The target was adenylyl-sulfate kinase from Crocinitomix, an enzyme of sulfate assimilation, though the sequence used may cover only one domain. The site lay across helices, a strand and adjoining loops, where leucine, valine, isoleucine and phenylalanine side chains were bordered by polar groups, including several arginines.

Target sequence: MNSIEAKVFWFTGLSGAGKTTIATNIGSTFKENYNYTFNLLDGDILRVGLCGDLGFSVEDRKENIRRVAEVAKLFLNRNISSLCTFISPTNEIRDLAKAIIGEKNFVEIYINTPLTICENRDTKGLYKKVRAGEIKNFTGIDAVYESPISPDYILNCYDNTVQDSLDEINSFIALKLKLPVNGDQ

Starting binder, a minibinder of 63 residues: QLTEEEYEYWLEEFKNELSKYFSDKTAKALAEFLVKQMDNGNFGDWTDDDWIDFAEALIKIFQ

Here is the predicted structure of the unmutated complex.
């Protein structure tokens, strides 16, 4: 554990894909199994508070990512890993975050949940509002989502049980942090 | 972890200091973020000075 090098785990995917639920479960699992704590930077929480002054123009989206990436870098420089849960819909915006954080320490995780599944879940009620015309420029419906070109990990939630998916990504993250994989003590 | 009294104390202390640099809304958001991180007892042995330095870095990011 003395040689653990912090990473920034950047989760991208549609609204309702499971990014925050997965990250929260990772945080609990690593606290329980390793006494290891992540810094959680969640896009929805930040847009209400820390980034609540920003709109959705190109400039404001870049400033939002700049702030988040710089905060993640502050924790990284103190050897604290972050779980960043953002739609981050374009390769350009994700490349901006990677450039700020540093490619060596940026771990891109694609939560590959199809739009139909995300909309069926509709955990925040946002898809209903979008379909009713109450929300415009919604990623995946009337705004583009660009799948990552070379993510470090792809999670396909729809072809495994939820627990199997969590076990796999927990093992991936533990290996990235050079922590013992569960059961190999 | 912070007691409820400690949480409210630090929340108010951070809010008052940050209000010198930011609107009340932004100062509250930054203060809540800082106290949440402070309440996380797994961030090692951060001293008060470490948290002050971190808060100063946040101010620069958001200014």
């Amino acid at each position: 554990m003395n040689s653990i090098e912090a990473k920034v785990f950047w989760f991208t995917g549609l609204s309702g894909a499971g990014k925050t639920t997965i990250a929260t479960n990772i945080g609990s699992t690593f606290k329980e199994n390793y006494n290891y704590t992540f810094n959680l930077l969640d896009g929805d929480i930040l847009r209400v508070g820390l980034c609540g002054d920003l709109g959705f123009s190109v400039e404001d989206r870049k400033e939002n990512i700049r702030r988040v990436a710089e905060v993640a870098k502050l924790f990284l420089n103190r050897n604290i890993s972050s779980l960043c849960t953002f739609i981050s819909p374009t390769n350009e915006i994700r490349d901006l975050a990677k450039a700020i954080i540093g490619e060596k320490n940026f771990v891109e995780i694609y939560i590959n949940t199809p739009l139909t599944i995300c909309e069926n879940r509709d955990t925040k009620g946002l898809y209903k509002k979008v379909r009713a015309g109450e929300i415009k420029n919604f990623t995946g419906i009337d705004a583009v989502y660009e799948s990552p070109i070379s993510p470090d990990y792809i999670l396909n939630c729809y072809d495994n049980t939820v627990q199997d998916s969590l076990d796999e990504i927990n093992s991936f993250i533990a290996l990235k942090l050079k922590l013992p994989v569960n059961g190999d003590q | 972890q912070l007691t409820e009294e400690e949480y409210e104390y630090w929340l108010e202390e951070f809010k008052n200091e940050l209000s010198k640099y930011f609107s009340d809304k932004t100062a509250k958001a930054l203060a809540e973020f800082l106290v949440k991180q402070m309440d996380n007892g797994n961030f090692g042995d951060w001293t008060d000075d470490d948290w002050i330095d971190f808060a100063e870095a946040l101010i620069k990011i958001f200014q």

All structures and effects on binding described here were predicted by computation, not measured.

In the starting model, binder helix 2 placed A29, L30, F33 and Q37 against the target, and a loop contributed N42, F43 and W46. Helix 3 added D50, F54, A57, I61 and F62. Each trial was built on the best design so far, called the working design, and compared with it.

The first trial, L58E, gave a far poorer predicted binder. L58, in helix 3, had only grazed target V71 and L74, yet the variant could not be placed on the target with confidence. A charge beside these nonpolar residues was probably costly to bury, and the leucine may also have supported the binder's own fold.

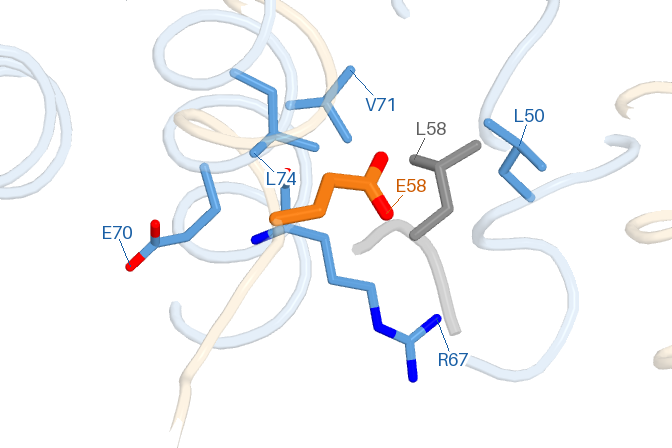
L58E laid onto the earlier design's pose near target L50, R67, E70, V71 and L74, with the old side chain gray, the new one orange and target residues blue. Only one of the repeated predictions is pictured each time, with dashes for its possible hydrogen bonds; the text counts only contacts that most of the models share.

F54K also made the predicted binder far poorer. The phenylalanine had rested against target L74 and F75, and with lysine no reliable pose emerged. A flexible, charged chain was presumably a poor substitute for a broad ring on this hydrophobic surface.

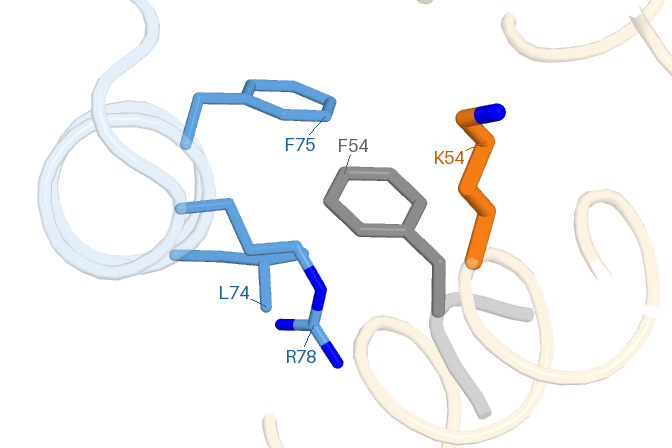
F54K beside target L74, F75 and R78.

With Q37K, the design became a better predicted binder. Like the glutamine, the lysine lay against target F75, but it also formed hydrogen bonds to target N39 and the backbone of L40. Binder F33 meanwhile exchanged its contact with F75 for one with target L46. Lysine probably suited this spot because its carbon chain could cover the ring while its amino group reached the strand. The mutation was carried forward.

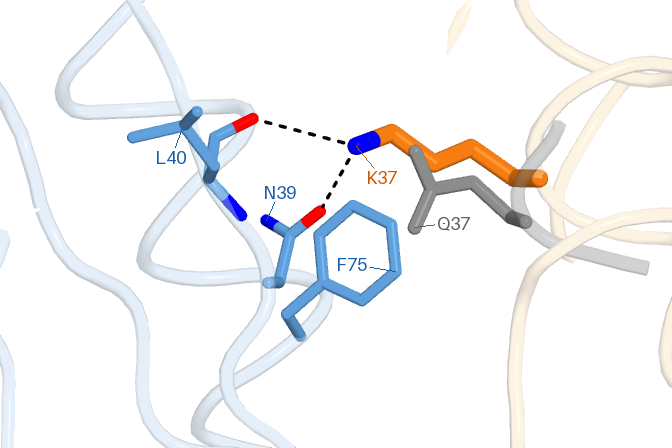
Q37K with target N39, L40 and F75.

Together, F54N and A57P produced a far poorer predicted binder. Both original residues had touched target L74, with F54 also covering F75, and the variant had no dependable pose. Asparagine removed a hydrophobic ring and proline tends to disrupt helices, so either could have been responsible.

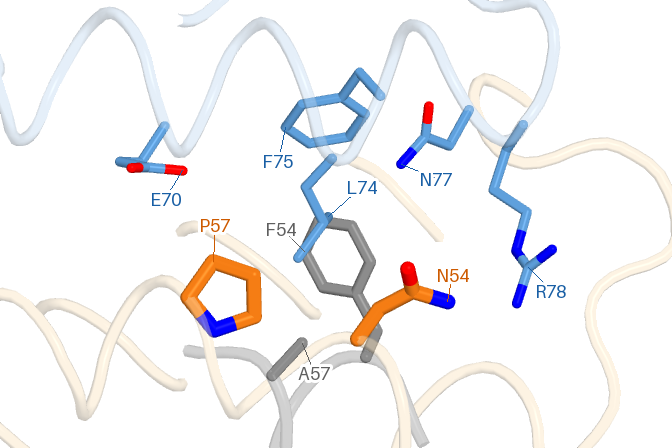
F54N and A57P near target E70, L74, F75, N77 and R78.

The F62M variant was about as good a predicted binder as the working design and was not adopted. F62, at the end of helix 3, had lain against target L50 and R67, whereas methionine kept only R67. Binder F33 also lost touch with target L50 and V71, while binder D50 packed against target R78. A pliable nonpolar chain seemed tolerable here despite these shifts.

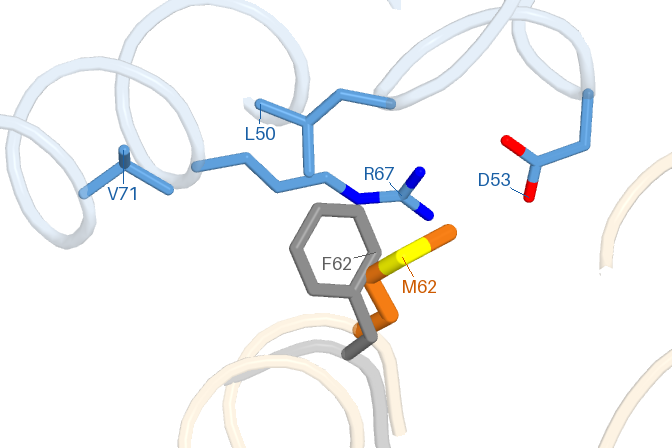
F62M near target L50, D53, R67 and V71.

F33Y yielded a far poorer predicted binder. The ring in helix 2 had nestled among target L41, L46, L50 and V71, and adding a hydroxyl left the pose uncertain. This hydrophobic hollow probably offered the hydroxyl too little room or no hydrogen-bonding partner.

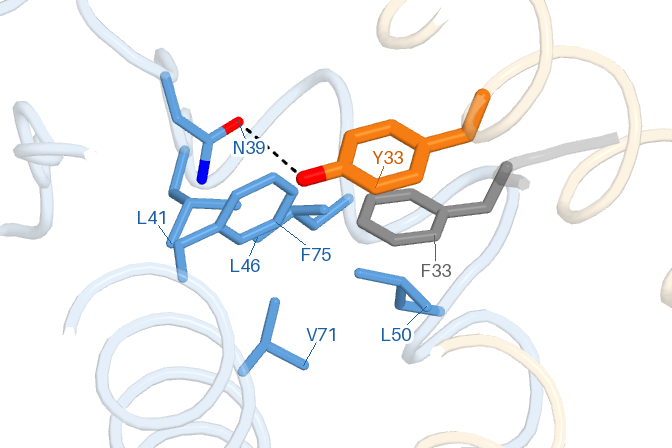
F33Y among target N39, L41, L46, L50, V71 and F75.

A far poorer predicted binder resulted from F62D. The ring's packing on target L50 and R67 gave way to a model with no trustworthy placement. Although aspartate might have been expected to pair with the arginine, the position apparently needed nonpolar bulk more than an opposite charge.

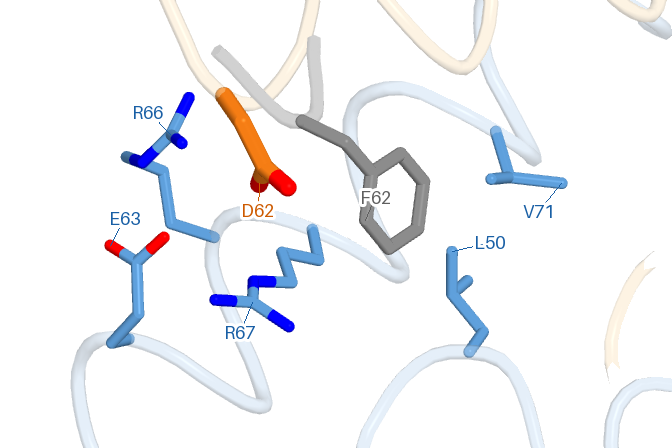
F62D near target L50, E63, R66, R67 and V71.

A57E made a better predicted binder. The glutamate preserved alanine's contact with target L74 and added a salt bridge to R78, which binder D50 relinquished. Binder F33 regained target F75, and binder N42 stopped packing on target T37. Position 57 may have been a better place from which to reach the arginine, and the mutation joined Q37K in the working design.

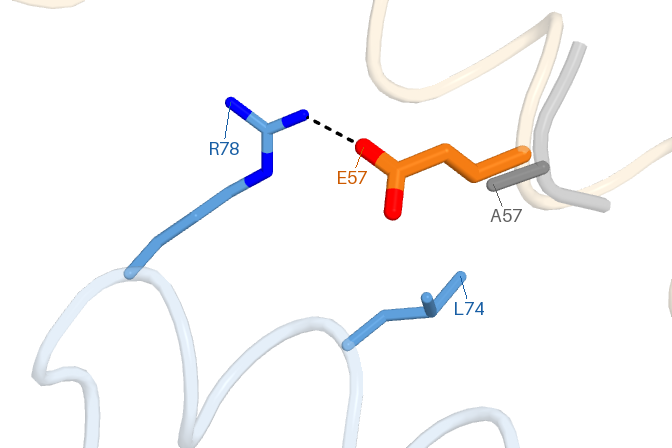
A57E with target L74 and R78.

L30V left the design neither a better nor a poorer predicted binder, so leucine stayed. Valine still rested on target L50, and binder L58 settled against target L74. The smaller hydrophobic side chain appeared sufficient for this helix 2 contact.

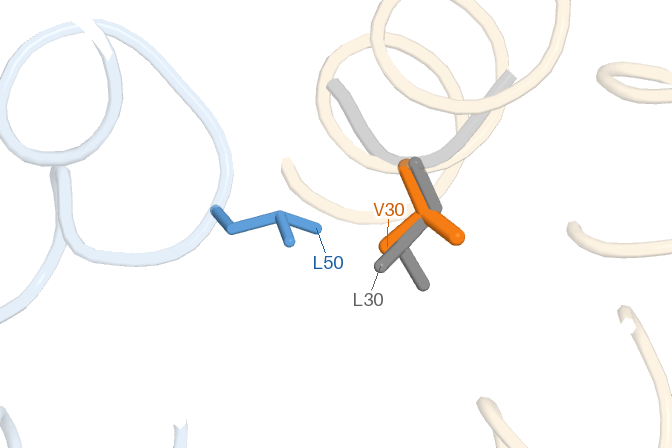
L30V against target L50.

The F62Y trial returned a poorer predicted binder. Tyrosine retained the packing on target L50 and R67 and even added a hydrogen bond to the L50 backbone. Elsewhere, binder F33 lost target F75 and binder N42 regained target T37. The new bond may not have repaid the cost of taking the hydroxyl out of water.

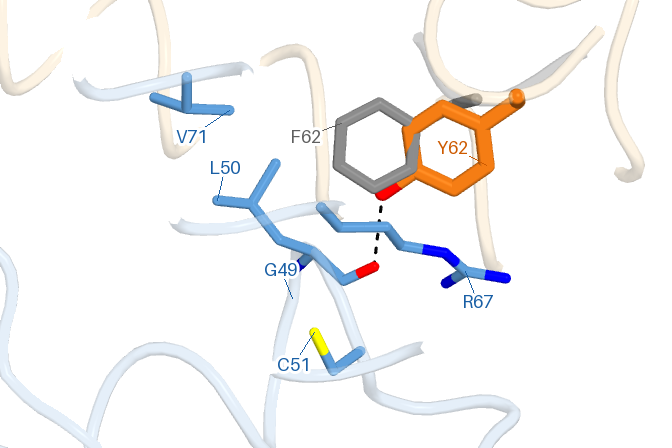
F62Y near target G49, L50, C51, R67 and V71.

Combining G41F with E57A gave a poorer predicted binder. The binder's loop glycine had made no stable contact, whereas phenylalanine reached target T37, F38, N39 and I80, and binder F43 lost a contact with N39. Alanine at position 57 kept target L74 but gave up the R78 salt bridge. Reversing the earlier gain probably contributed, and the effect of G41F alone remained unknown.

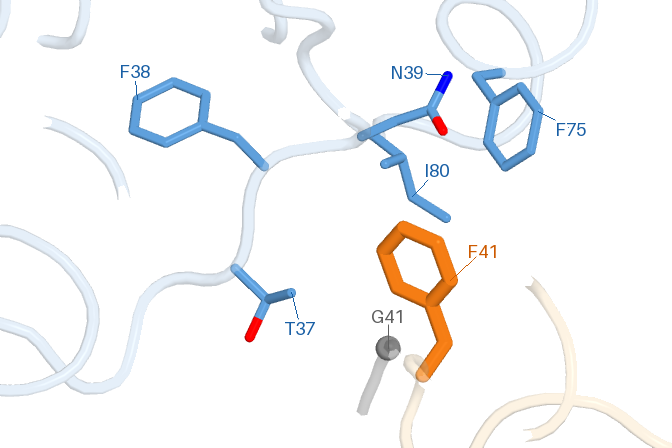
G41F beside target T37, F38, N39, F75 and I80.

L30V paired with K37E was likewise a poorer predicted binder. Valine now only brushed target L50. Glutamate stayed on target F75 but lost both hydrogen bonds to the strand, although binder N42 gained contacts with target T37 and F38. Since L30V alone had been neutral, K37E was the likelier cause, plausibly because a carboxylate cannot donate hydrogen bonds as lysine does.

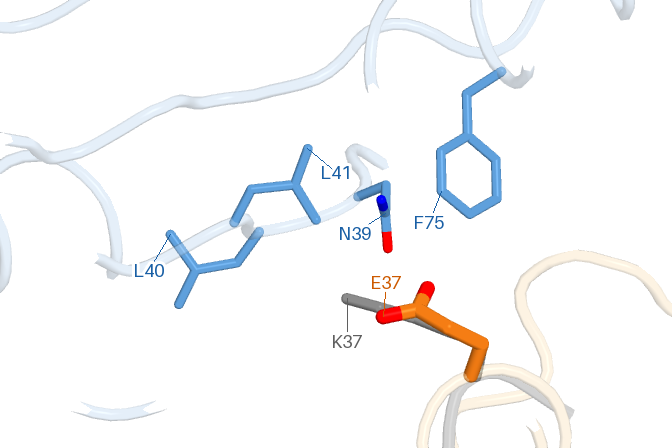
K37E with target N39, L40, L41 and F75.

F62L resulted in a poorer predicted binder. Leucine touched target L50 and R67, as phenylalanine had, and binder N42 regained target T37. However, binder F33 lost target F75, I61 lost R67, and the E57 salt bridge disappeared. Given that methionine had been tolerated, shape probably mattered here as well as hydrophobicity.

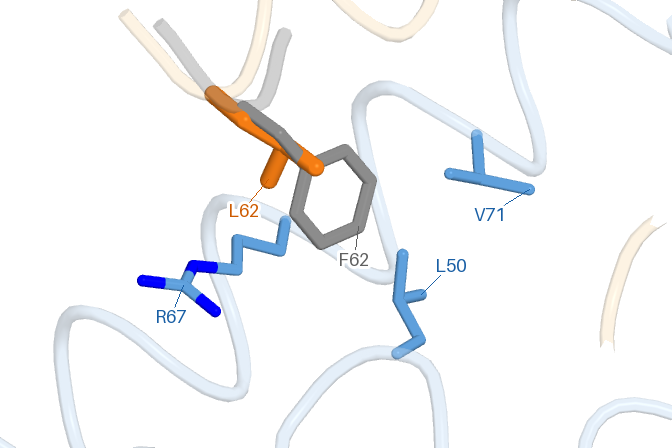
F62L near target L50, R67 and V71.

Introducing T26K and N40D into helix 2 produced a better predicted binder. Neither original residue had a persistent target contact, nor did the new aspartate, and the lysine sat near the similarly charged target R67. Binder N42 gained target T37 and F62 gained V71, while I61 lost R67. These contacts did not clearly explain the improvement, and both mutations were retained without either being singled out.

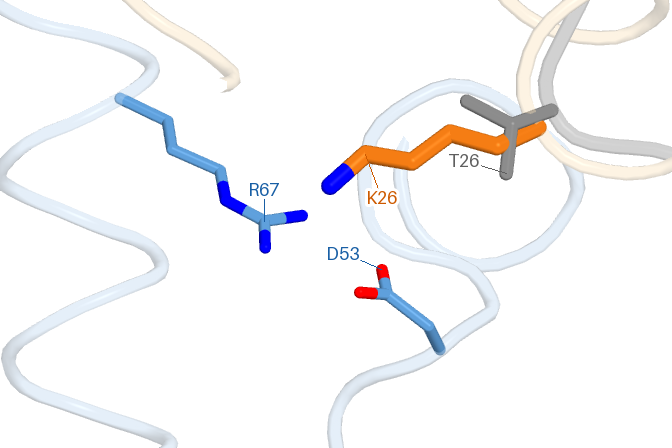
T26K near target D53 and R67.

The pair F43T and I61V also gave a better predicted binder. In the loop, threonine kept target I80 but dropped phenylalanine's contacts with N39 and F75. In helix 3, valine preserved the backbone hydrogen bond to target R66 and the packing on E70, but no longer reached V71 or L74. Binder F62 lost V71 too. The shrinking contacts left the gain unexplained, and the two mutations entered the working design together.

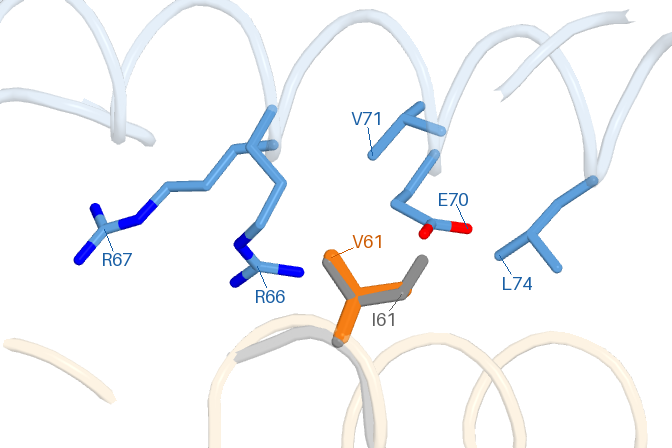
I61V with target R66, R67, E70, V71 and L74.

After K26L, the design was an essentially unchanged predicted binder, and lysine was kept. Leucine removed the positive charge near target R67 and only skimmed L50, D53 and R67. Binder D50 recovered its salt bridge to target R78, and F62 regained V71. The apparent repulsion at position 26 had therefore probably cost little.

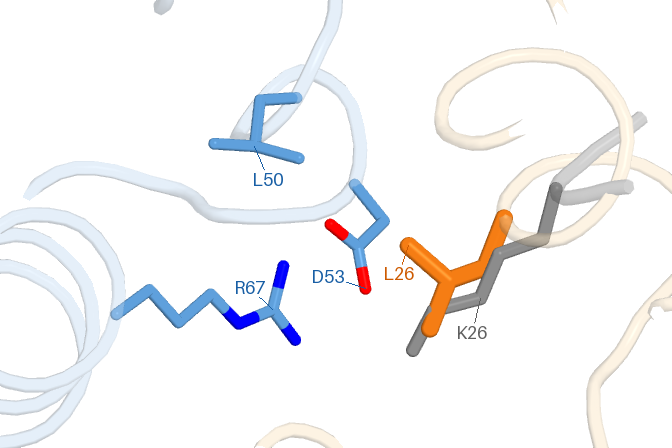
K26L near target L50, D53 and R67.

L30I with F33K made a far poorer predicted binder. L30 had contacted target L50, and F33 had spanned L41, L46, L50, V71 and F75, but the variant found no convincing pose. The mutations were not separated, though the tolerance of valine at position 30 and the sensitivity of position 33 to tyrosine pointed to the lysine.

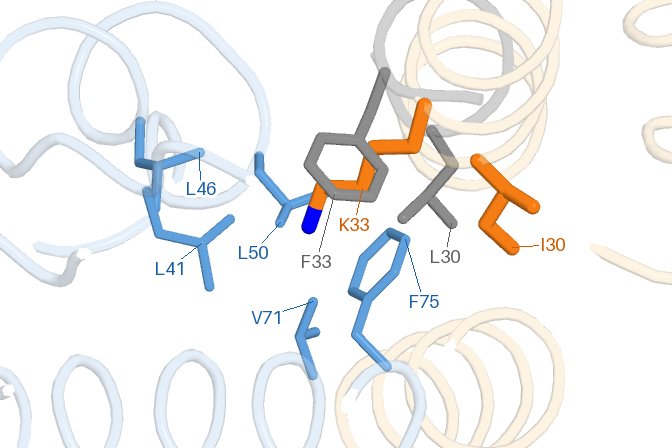
F33K and L30I laid onto the earlier design's pose, near target L41, L46, L50, V71 and F75.

The best design overall carried T26K, Q37K, N40D, F43T, A57E and I61V. It was a far better predicted binder than the start, with a confidently modelled interface.

Final sequence: QLTEEEYEYWLEEFKNELSKYFSDKKAKALAEFLVKKMDDGNTGDWTDDDWIDFAEELIKVFQ

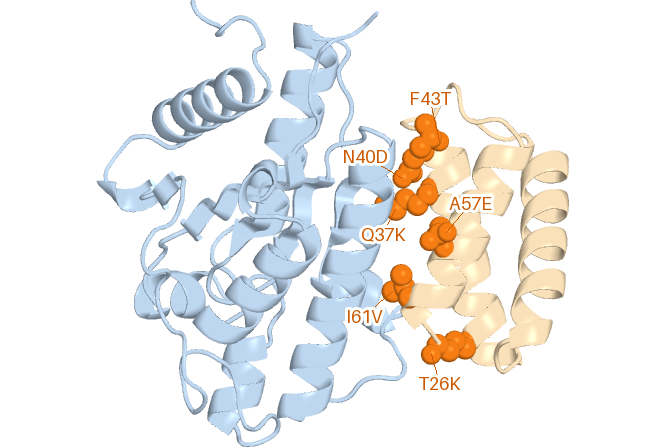
The whole final complex, with the target pale blue, the binder pale orange and side chains that differ from the start as orange spheres.

The predictions favored a hydrophobic center, with binder F33 among target L41, L46, L50, V71 and F75, binder F54 over L74 and F75, and leucine retained at position 58. Against target L50, they favored leucine or valine at binder position 30 and phenylalanine or methionine at 62, although the methionine touched only R67. At the rim, they preferred lysine at binder position 37, donating hydrogen bonds to the target strand, and glutamate at 57, though its salt bridge to R78 was absent from the final model. Smaller side chains at binder positions 43 and 61 were favored as a pair, as were K26 and D40. The changes to avoid were charges at binder positions 33, 54, 58 and 62, tyrosine at 33 or 62, leucine at 62, and probably glutamate at 37 or proline within helix 3.